# Designing a minibinder for a HigA antitoxin

The target is a HigA family addiction module antitoxin from Actinomycetes.

Target sequence: MAVSIGVPPPRINEIVHGKRAVTADTAMRLGKYFGTSAQFWLNLQARYDLDLAEDRAAEQIAAITPLQAA

Its site is largely helical, with a hydrophobic patch (Val16, Leu30, Phe34, Phe40, Trp41) bordered by polar and charged residues such as His17, Gln45, Arg47 and Asp55. An 80-residue minibinder meets it with helices 1 and 3.

Starting binder: PRRRRAYAKVLKIAFRLASAIKSLKKAGLSKSTISSLASSAYESELREIEEDDDDDEADKGAITEIVKEAFEQLLAEMLA

The predicted pose of the binder on its target:
Amino acid sequence: MAVSIGVPPPRINEIVHGKRAVTADTAMRLGKYFGTSAQFWLNLQARYDLDLAEDRAAEQIAAITPLQAA
Amino acid sequence: PRRRRAYAKVLKIAFRLASAIKSLKKAGLSKSTISSLASSAYESELREIEEDDDDDEADKGAITEIVKEAFEQLLAEMLA
């Protein structure tokens, strides 16, 4: 797989183990290889970033009063 | 703490499911058959998430939801 998409094997291993983010270049290569969009792989990365941010800030966000909650 | 472990699980599962679908396409199977077999693989992944003693219930729920969305999108894109 790594040779098939022109990406060094250590990079693929790092991505699979969450040590390296999926870049646009890698997402385009994965999309070509699997027959998906590049966007699919980038969306997984974005979902992770949002989940991480929510986990780190959950109490701070919960403390925010919505405009209509008065 | 960061949820790097949860993301790594989601990414590994997405890779495995995409690889399975790709292999089934290369075998010349119909879209219907590929969808059925990939769904079986997906169900096995969900079982492993539920059986992982290292994750709490919130982590399992988050992983499950993302994996479900990823699998639906993989089918839509790879079998289009």
């Amino acid at each position: 797989m790594a040779v098939s998409i022109g990406v060094p094997p250590p990079r693929i291993n790092e991505i699979v183990h969450g040590k390296r983010a999926v870049t646009a270049d890698t997402a385009m290569r994965l999309g070509k290889y699997f027959g998906t969009s590049a966007q699919f792989w980038l969306n997984l990365q974005a979902r992770y970033d949002l989940d991480l941010a929510e986990d780190r800030a959950a109490e701070q966000i919960a403390a925010i009063t919505p405009l209509q909650a008065a | 703490p960061r949820r790097r472990r949860a993301y790594a699980k989601v990414l590994k599962i997405a890779f495995r499911l995409a690889s399975a679908i790709k292999s089934l396409k290369k075998a010349g199977l119909s879209k219907s058959t590929i969808s059925s077999l990939a769904s079986s693989a997906y169900e096995s992944e969900l079982r492993e998430i539920e059986e992982d003693d290292d994750d709490d219930e919130a982590d399992k729920g988050a992983i499950t939801e993302i994996v479900k969305e990823a699998f639906e999108q993989l089918l839509a894109e790879m079998l289009a």

All structures and binding effects here, however plausible, are computed rather than measured. Each design adds one mutation to the best binder so far, the incumbent. Mutated residues belong to the binder, and their partners belong to the target.

## The end of helix 3 and the face of helix 1

Met78, in helix 3, rests against Phe34 and Thr36. Is Met78Phe predicted to weaken or strengthen association?

Result: Neither. Phe78 finds no lasting partner, while binder Ala14 reaches target Phe40 and binder Gln73 hydrogen-bonds to target Asn43. These gains may offset the loss.

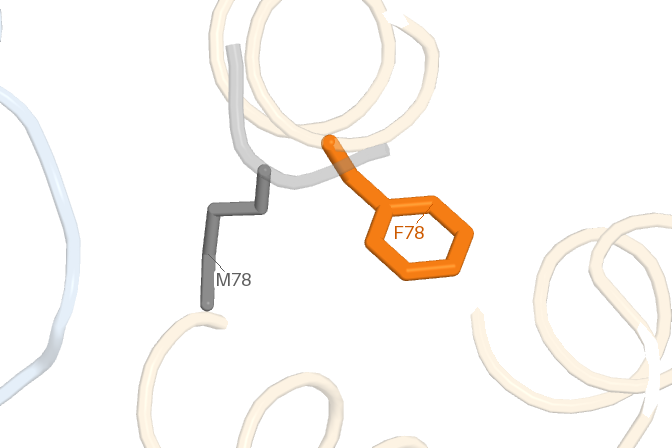
Met78Phe, with the old binder overlaid on the new pose and no target residue near enough to draw; close-ups show old side chains gray, new ones orange and target residues blue. Here and below, any dashes link polar atoms that lie close in one sampled model; some don't hold up in repeat predictions, and the text doesn't count them.

Arg4, early in helix 1, only grazes Tyr48. Does Arg4Tyr make the modelled complex less stable?

Result: No, stability is about the same. Tyr4 lies against Tyr48, but this aromatic pairing apparently adds little.

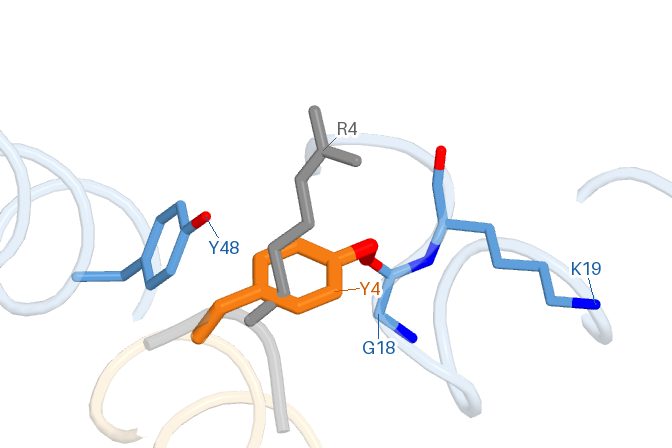
Arg4Tyr with target Gly18, Lys19 and Tyr48.

Phe15, midway along helix 1, nestles among Met1, Val16, Leu30 and Trp41. Is Phe15Asn likely to harm binding?

Result: Yes, it is predicted to be harmful. The binder can no longer be placed reliably on the target. A small polar amide probably cannot replace a ring in this hydrophobic hollow.

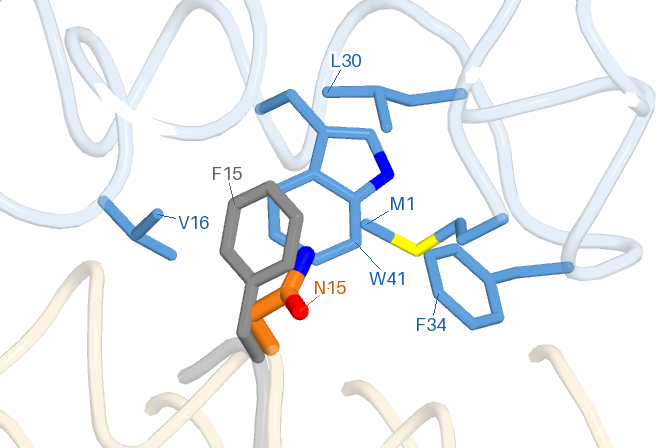
Phe15Asn with target Met1, Val16, Leu30, Phe34 and Trp41.

Ala8, in helix 1, touches His17. How does Ala8Ser compare with the incumbent?

Result: It probably matches it. Ser8 keeps the contact, and binder Arg4 now reaches target Gly18. The added hydroxyl seems tolerated but forms no hydrogen bond with the target.

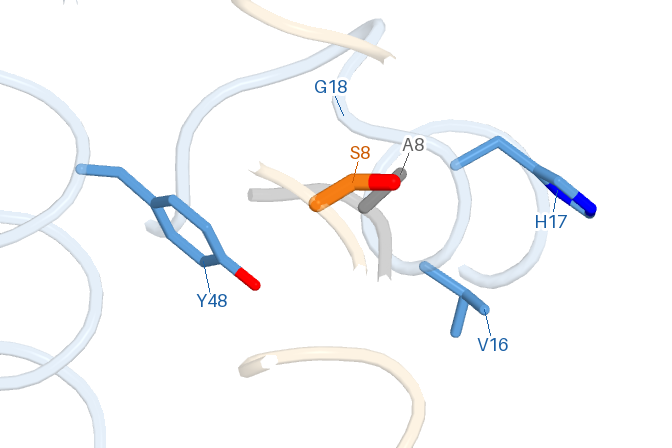
Ala8Ser with target Val16, His17, Gly18 and Tyr48.

## Around target Arg47 and Tyr48

Ile66, in helix 3, leans on Arg47. Is Ile66Gln expected to weaken or strengthen association?

Result: It strengthens predicted association greatly, and this design becomes the incumbent. Gln66 still meets Arg47, while binder Arg3 gains a salt bridge to target Asp51 and contact with Leu52. A polar amide may suit this charged edge better than a branched hydrocarbon, though the contacts leave the cause uncertain.

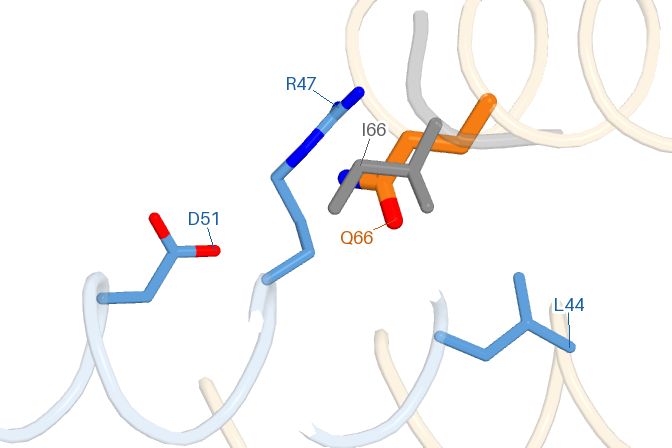
Ile66Gln with target Leu44, Arg47 and Asp51.

Tyr7, in helix 1, contacts Gly18, Leu44 and Tyr48 and hydrogen-bonds to Gln45. Does Tyr7Phe destabilize the modelled complex?

Result: Yes, substantially. Phe7 stays against Leu44, Gln45 and Tyr48 but loses the hydrogen bond and Gly18, suggesting that the hydroxyl anchors the ring. Elsewhere, binder Arg3 loses its bridge to Asp51, while binder Glu65 gains one to Arg47.

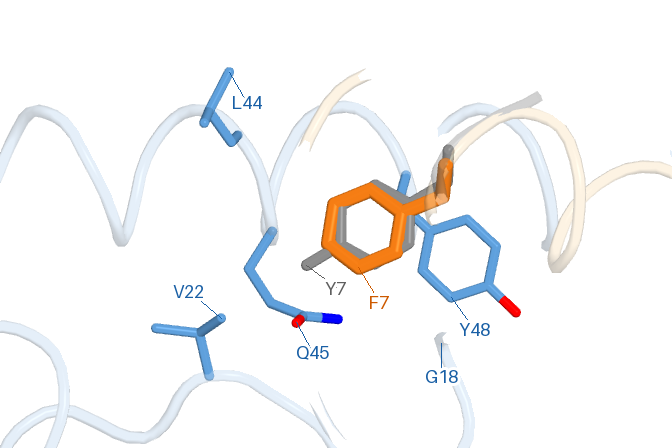
Tyr7Phe with target Gly18, Val22, Leu44, Gln45 and Tyr48.

Arg3, at the start of helix 1, touches Tyr48 and Leu52 and forms salt bridges with Asp51 and Asp55. Is Arg3Pro likely to harm binding?

Result: No, it is likely neutral. Pro3 still touches Tyr48 and both aspartates, without the bridges, and binder Gln66 and Glu69 let go of target Arg47. Exposed charge pairs may contribute little here, and a helix's first turn often accepts proline.

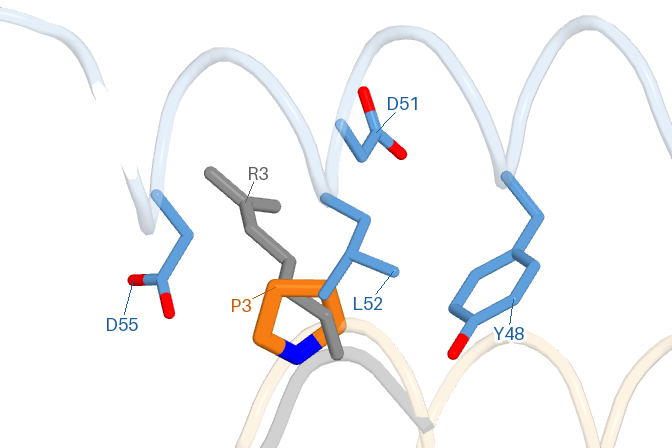
Arg3Pro with target Tyr48, Asp51, Leu52 and Asp55.

## Helix 1 from the hydrophobic patch to the Gly18 loop

Ala18 fits against Phe34 and Trp41. How does Ala18Leu measure up to the incumbent?

Result: It is predicted to underperform badly. Leu18 also reaches Thr36, but binder Leu11 loses target Ile15 and Trp41, and binder Lys22 loses Phe34. The extra bulk probably wedges the helix away from the patch.

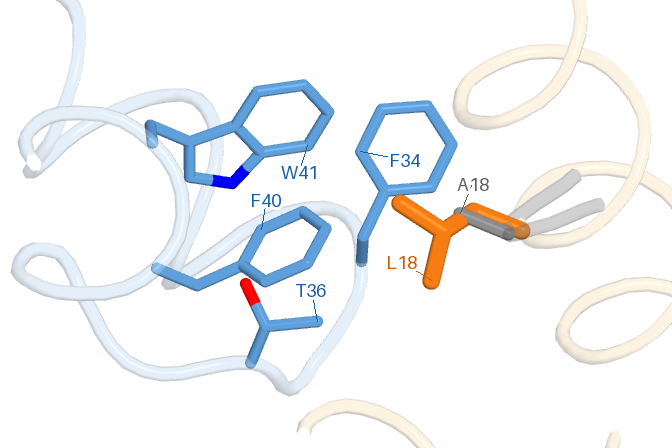
Ala18Leu with target Phe34, Thr36, Phe40 and Trp41.

In the incumbent, Arg4 lies against Gly18 and Tyr48. Is Arg4Pro predicted to weaken or strengthen association?

Result: It weakens it sharply in the model. Pro4 retains only Tyr48, and binder Arg3 parts from target Asp51 and Leu52. Proline may lack the reach to meet the Gly18 loop.

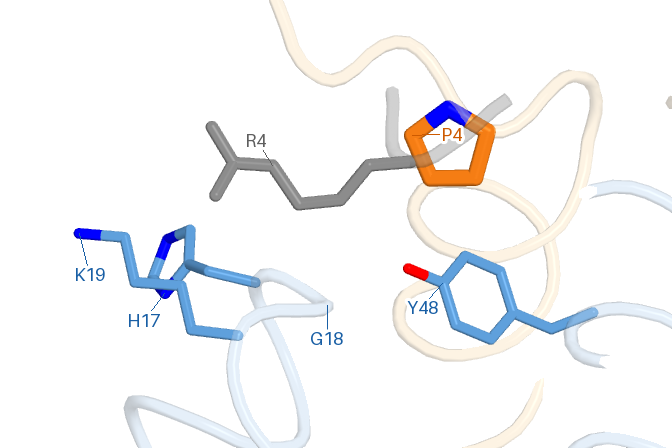
Arg4Pro with target His17, Gly18, Lys19 and Tyr48.

Tyr7 spans Gly18, Leu44, Gln45 and Tyr48. Does Tyr7Leu make the modelled association less stable?

Result: Yes, much less stable. Leu7 touches only Tyr48, and binder Lys12 loses target His17. With neither ring nor hydroxyl, leucine presumably cannot span the gap or bond to Gln45.

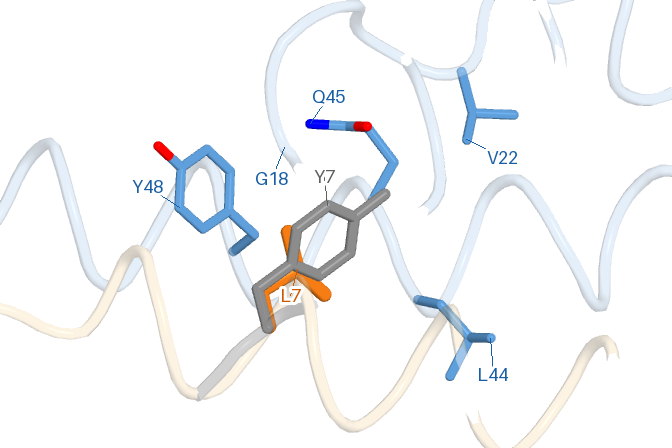
Tyr7Leu with target Gly18, Val22, Leu44, Gln45 and Tyr48.

Arg4Met puts a long, uncharged chain in place of the arginine touching Gly18 and Tyr48. Is it likely to harm binding?

Result: Yes, the predicted harm is large. Met4 keeps only Tyr48, while binder Arg3 loses Leu52 and binder Lys12 loses His17. Length without arginine's charged tip appears insufficient.

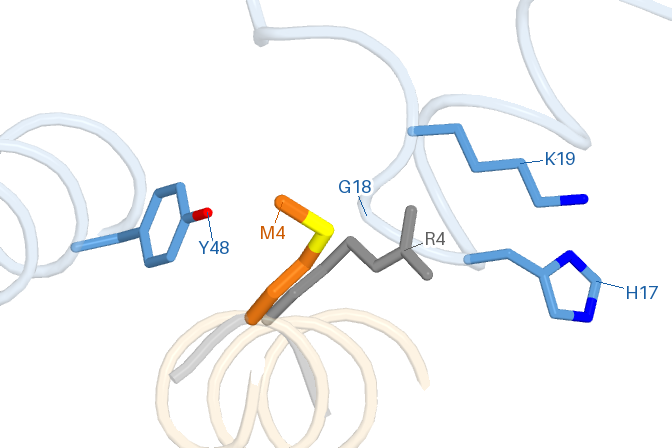
Arg4Met with target His17, Gly18, Lys19 and Tyr48.

Arg4His offers Gly18 and Tyr48 a polar ring in place of arginine. How does it compare with the incumbent?

Result: It probably falls far short. His4 hydrogen-bonds to Tyr48 and the Gly18 backbone, yet binder Arg3 loses Leu52 and its bridge to Asp51. The shorter side chain may form these bonds at the cost of shifting the helix.

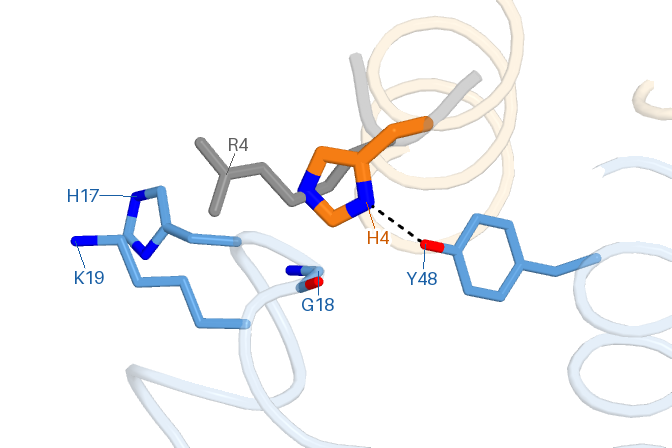
Arg4His with target His17, Gly18, Lys19 and Tyr48.

## Helix 1 beside target Val16, His17 and Phe34

Ala8 still touches His17, now in a binder carrying Gln66. Is Ala8Ser predicted to weaken or strengthen association here?

Result: It strengthens predicted association, and this design becomes the incumbent. Ser8 keeps His17 and hydrogen-bonds to the Val16 backbone. Binder Arg4 also reaches His17, and binder Lys12 hydrogen-bonds to it. The same mutation was neutral earlier, so its value may depend on a pose that lets the hydroxyl find a partner.

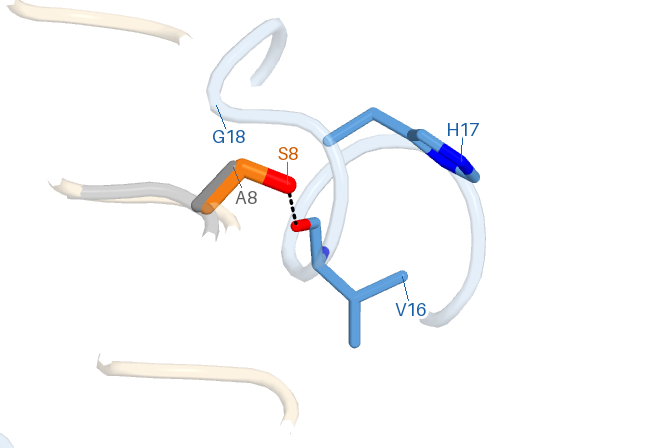
Ala8Ser with target Val16, His17 and Gly18.

Ser19 just brushes Phe34. Does Ser19Gly make the modelled complex less stable?

Result: No, stability hardly changes. Gly19 is equally peripheral, so this side chain probably contributes little.

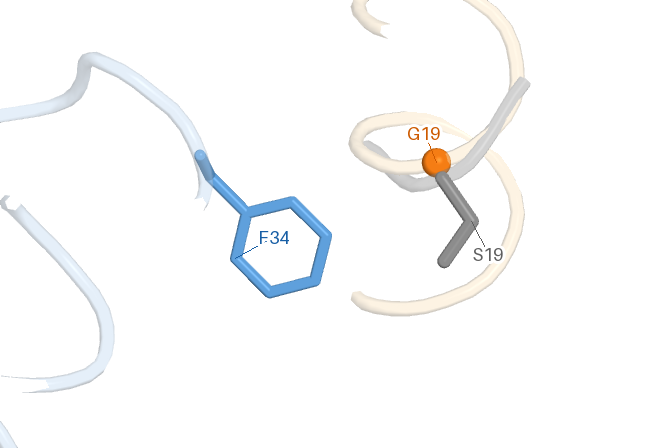
Ser19Gly with target Phe34.

Lys12 lies along Val16 and hydrogen-bonds to His17. Is Lys12Arg likely to harm binding?

Result: Yes, the predicted loss is large. Arg12 touches both residues but lacks the hydrogen bond. Binder Arg4 also loses His17, and binder Arg3 loses Tyr48 and Leu52. The charge is unchanged, so the broader guanidinium tip may simply fit poorly.

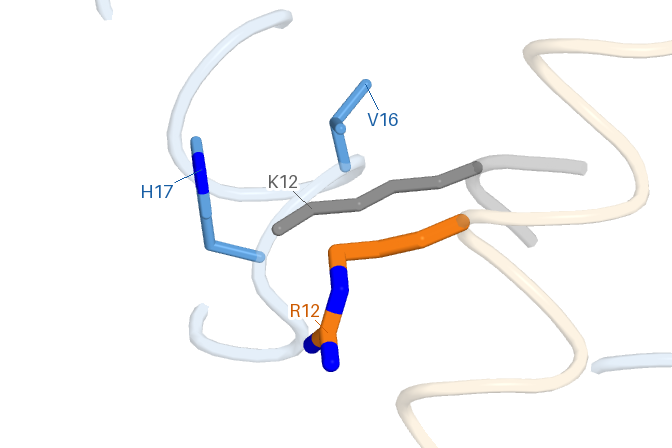
Lys12Arg with target Val16 and His17.

Arg4 now rests against His17 and Gly18. How does Arg4Leu compare with the incumbent?

Result: It probably underperforms by a wide margin. Leu4 meets Tyr48 instead, and binder Arg3 loses Tyr48, Leu52 and its bridge to Asp51. Arginine seems to help seat this end of the helix in designs carrying Gln66. The neutral Arg4Tyr was tested earlier, when Arg4 was scarcely engaged.

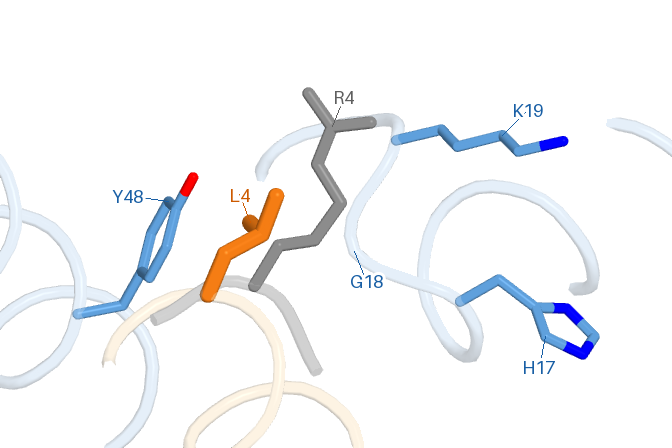
Arg4Leu with target His17, Gly18, Lys19 and Tyr48.

With Ser8 beside it, Tyr7 still contacts Gly18, Leu44 and Tyr48 and hydrogen-bonds to Gln45. Is Tyr7Phe predicted to weaken or strengthen association in this setting?

Result: It weakens it greatly in the model. Phe7 again loses Gly18 and the hydrogen bond. Binder Arg4 shifts from His17 toward Tyr48 and bonds to the Gly18 backbone, apparently without making up for the missing hydroxyl.

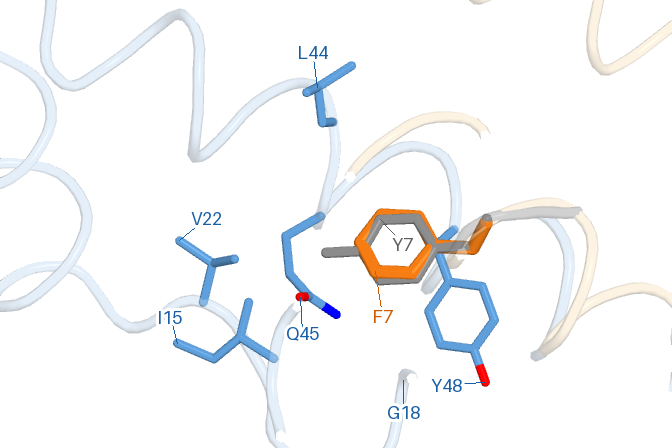
Tyr7Phe with target Ile15, Gly18, Val22, Leu44, Gln45 and Tyr48.

## What the target wants from a binder

The best design carries Ile66Gln and Ala8Ser. It is predicted to bind far better than the starting binder, with a confidently modelled interface.

Final binder: PRRRRAYSKVLKIAFRLASAIKSLKKAGLSKSTISSLASSAYESELREIEEDDDDDEADKGAITEQVKEAFEQLLAEMLA

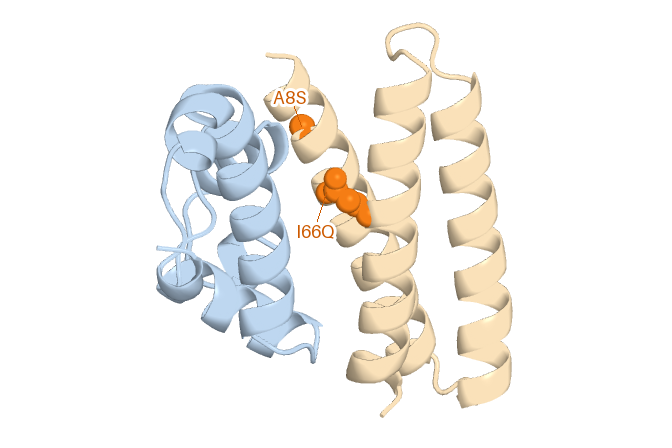
The final complex, with the target pale blue, the binder pale orange and side chains that differ from the start as orange spheres.

The predictions favor a snug hydrophobic center on binder helix 1: a large nonpolar ring at position 15, beside Leu11, and a small residue at 18 against target Phe34 and Trp41. Next to it they favor specific polar side chains: Tyr7 bonding to target Gln45, Ser8 to the Val16 backbone and Lys12 to His17, with Arg4 along His17 and Gly18. On helix 3, they prefer glutamine to isoleucine at position 66, beside target Arg47. Binder positions 3, 19 and 78 tolerate the substitutions tried.

The predictions argue against a small polar residue at 15, added bulk at 18 and replacing Arg4 once it is engaged. They also warn against assuming that conservative swaps such as Tyr7Phe or Lys12Arg are safe.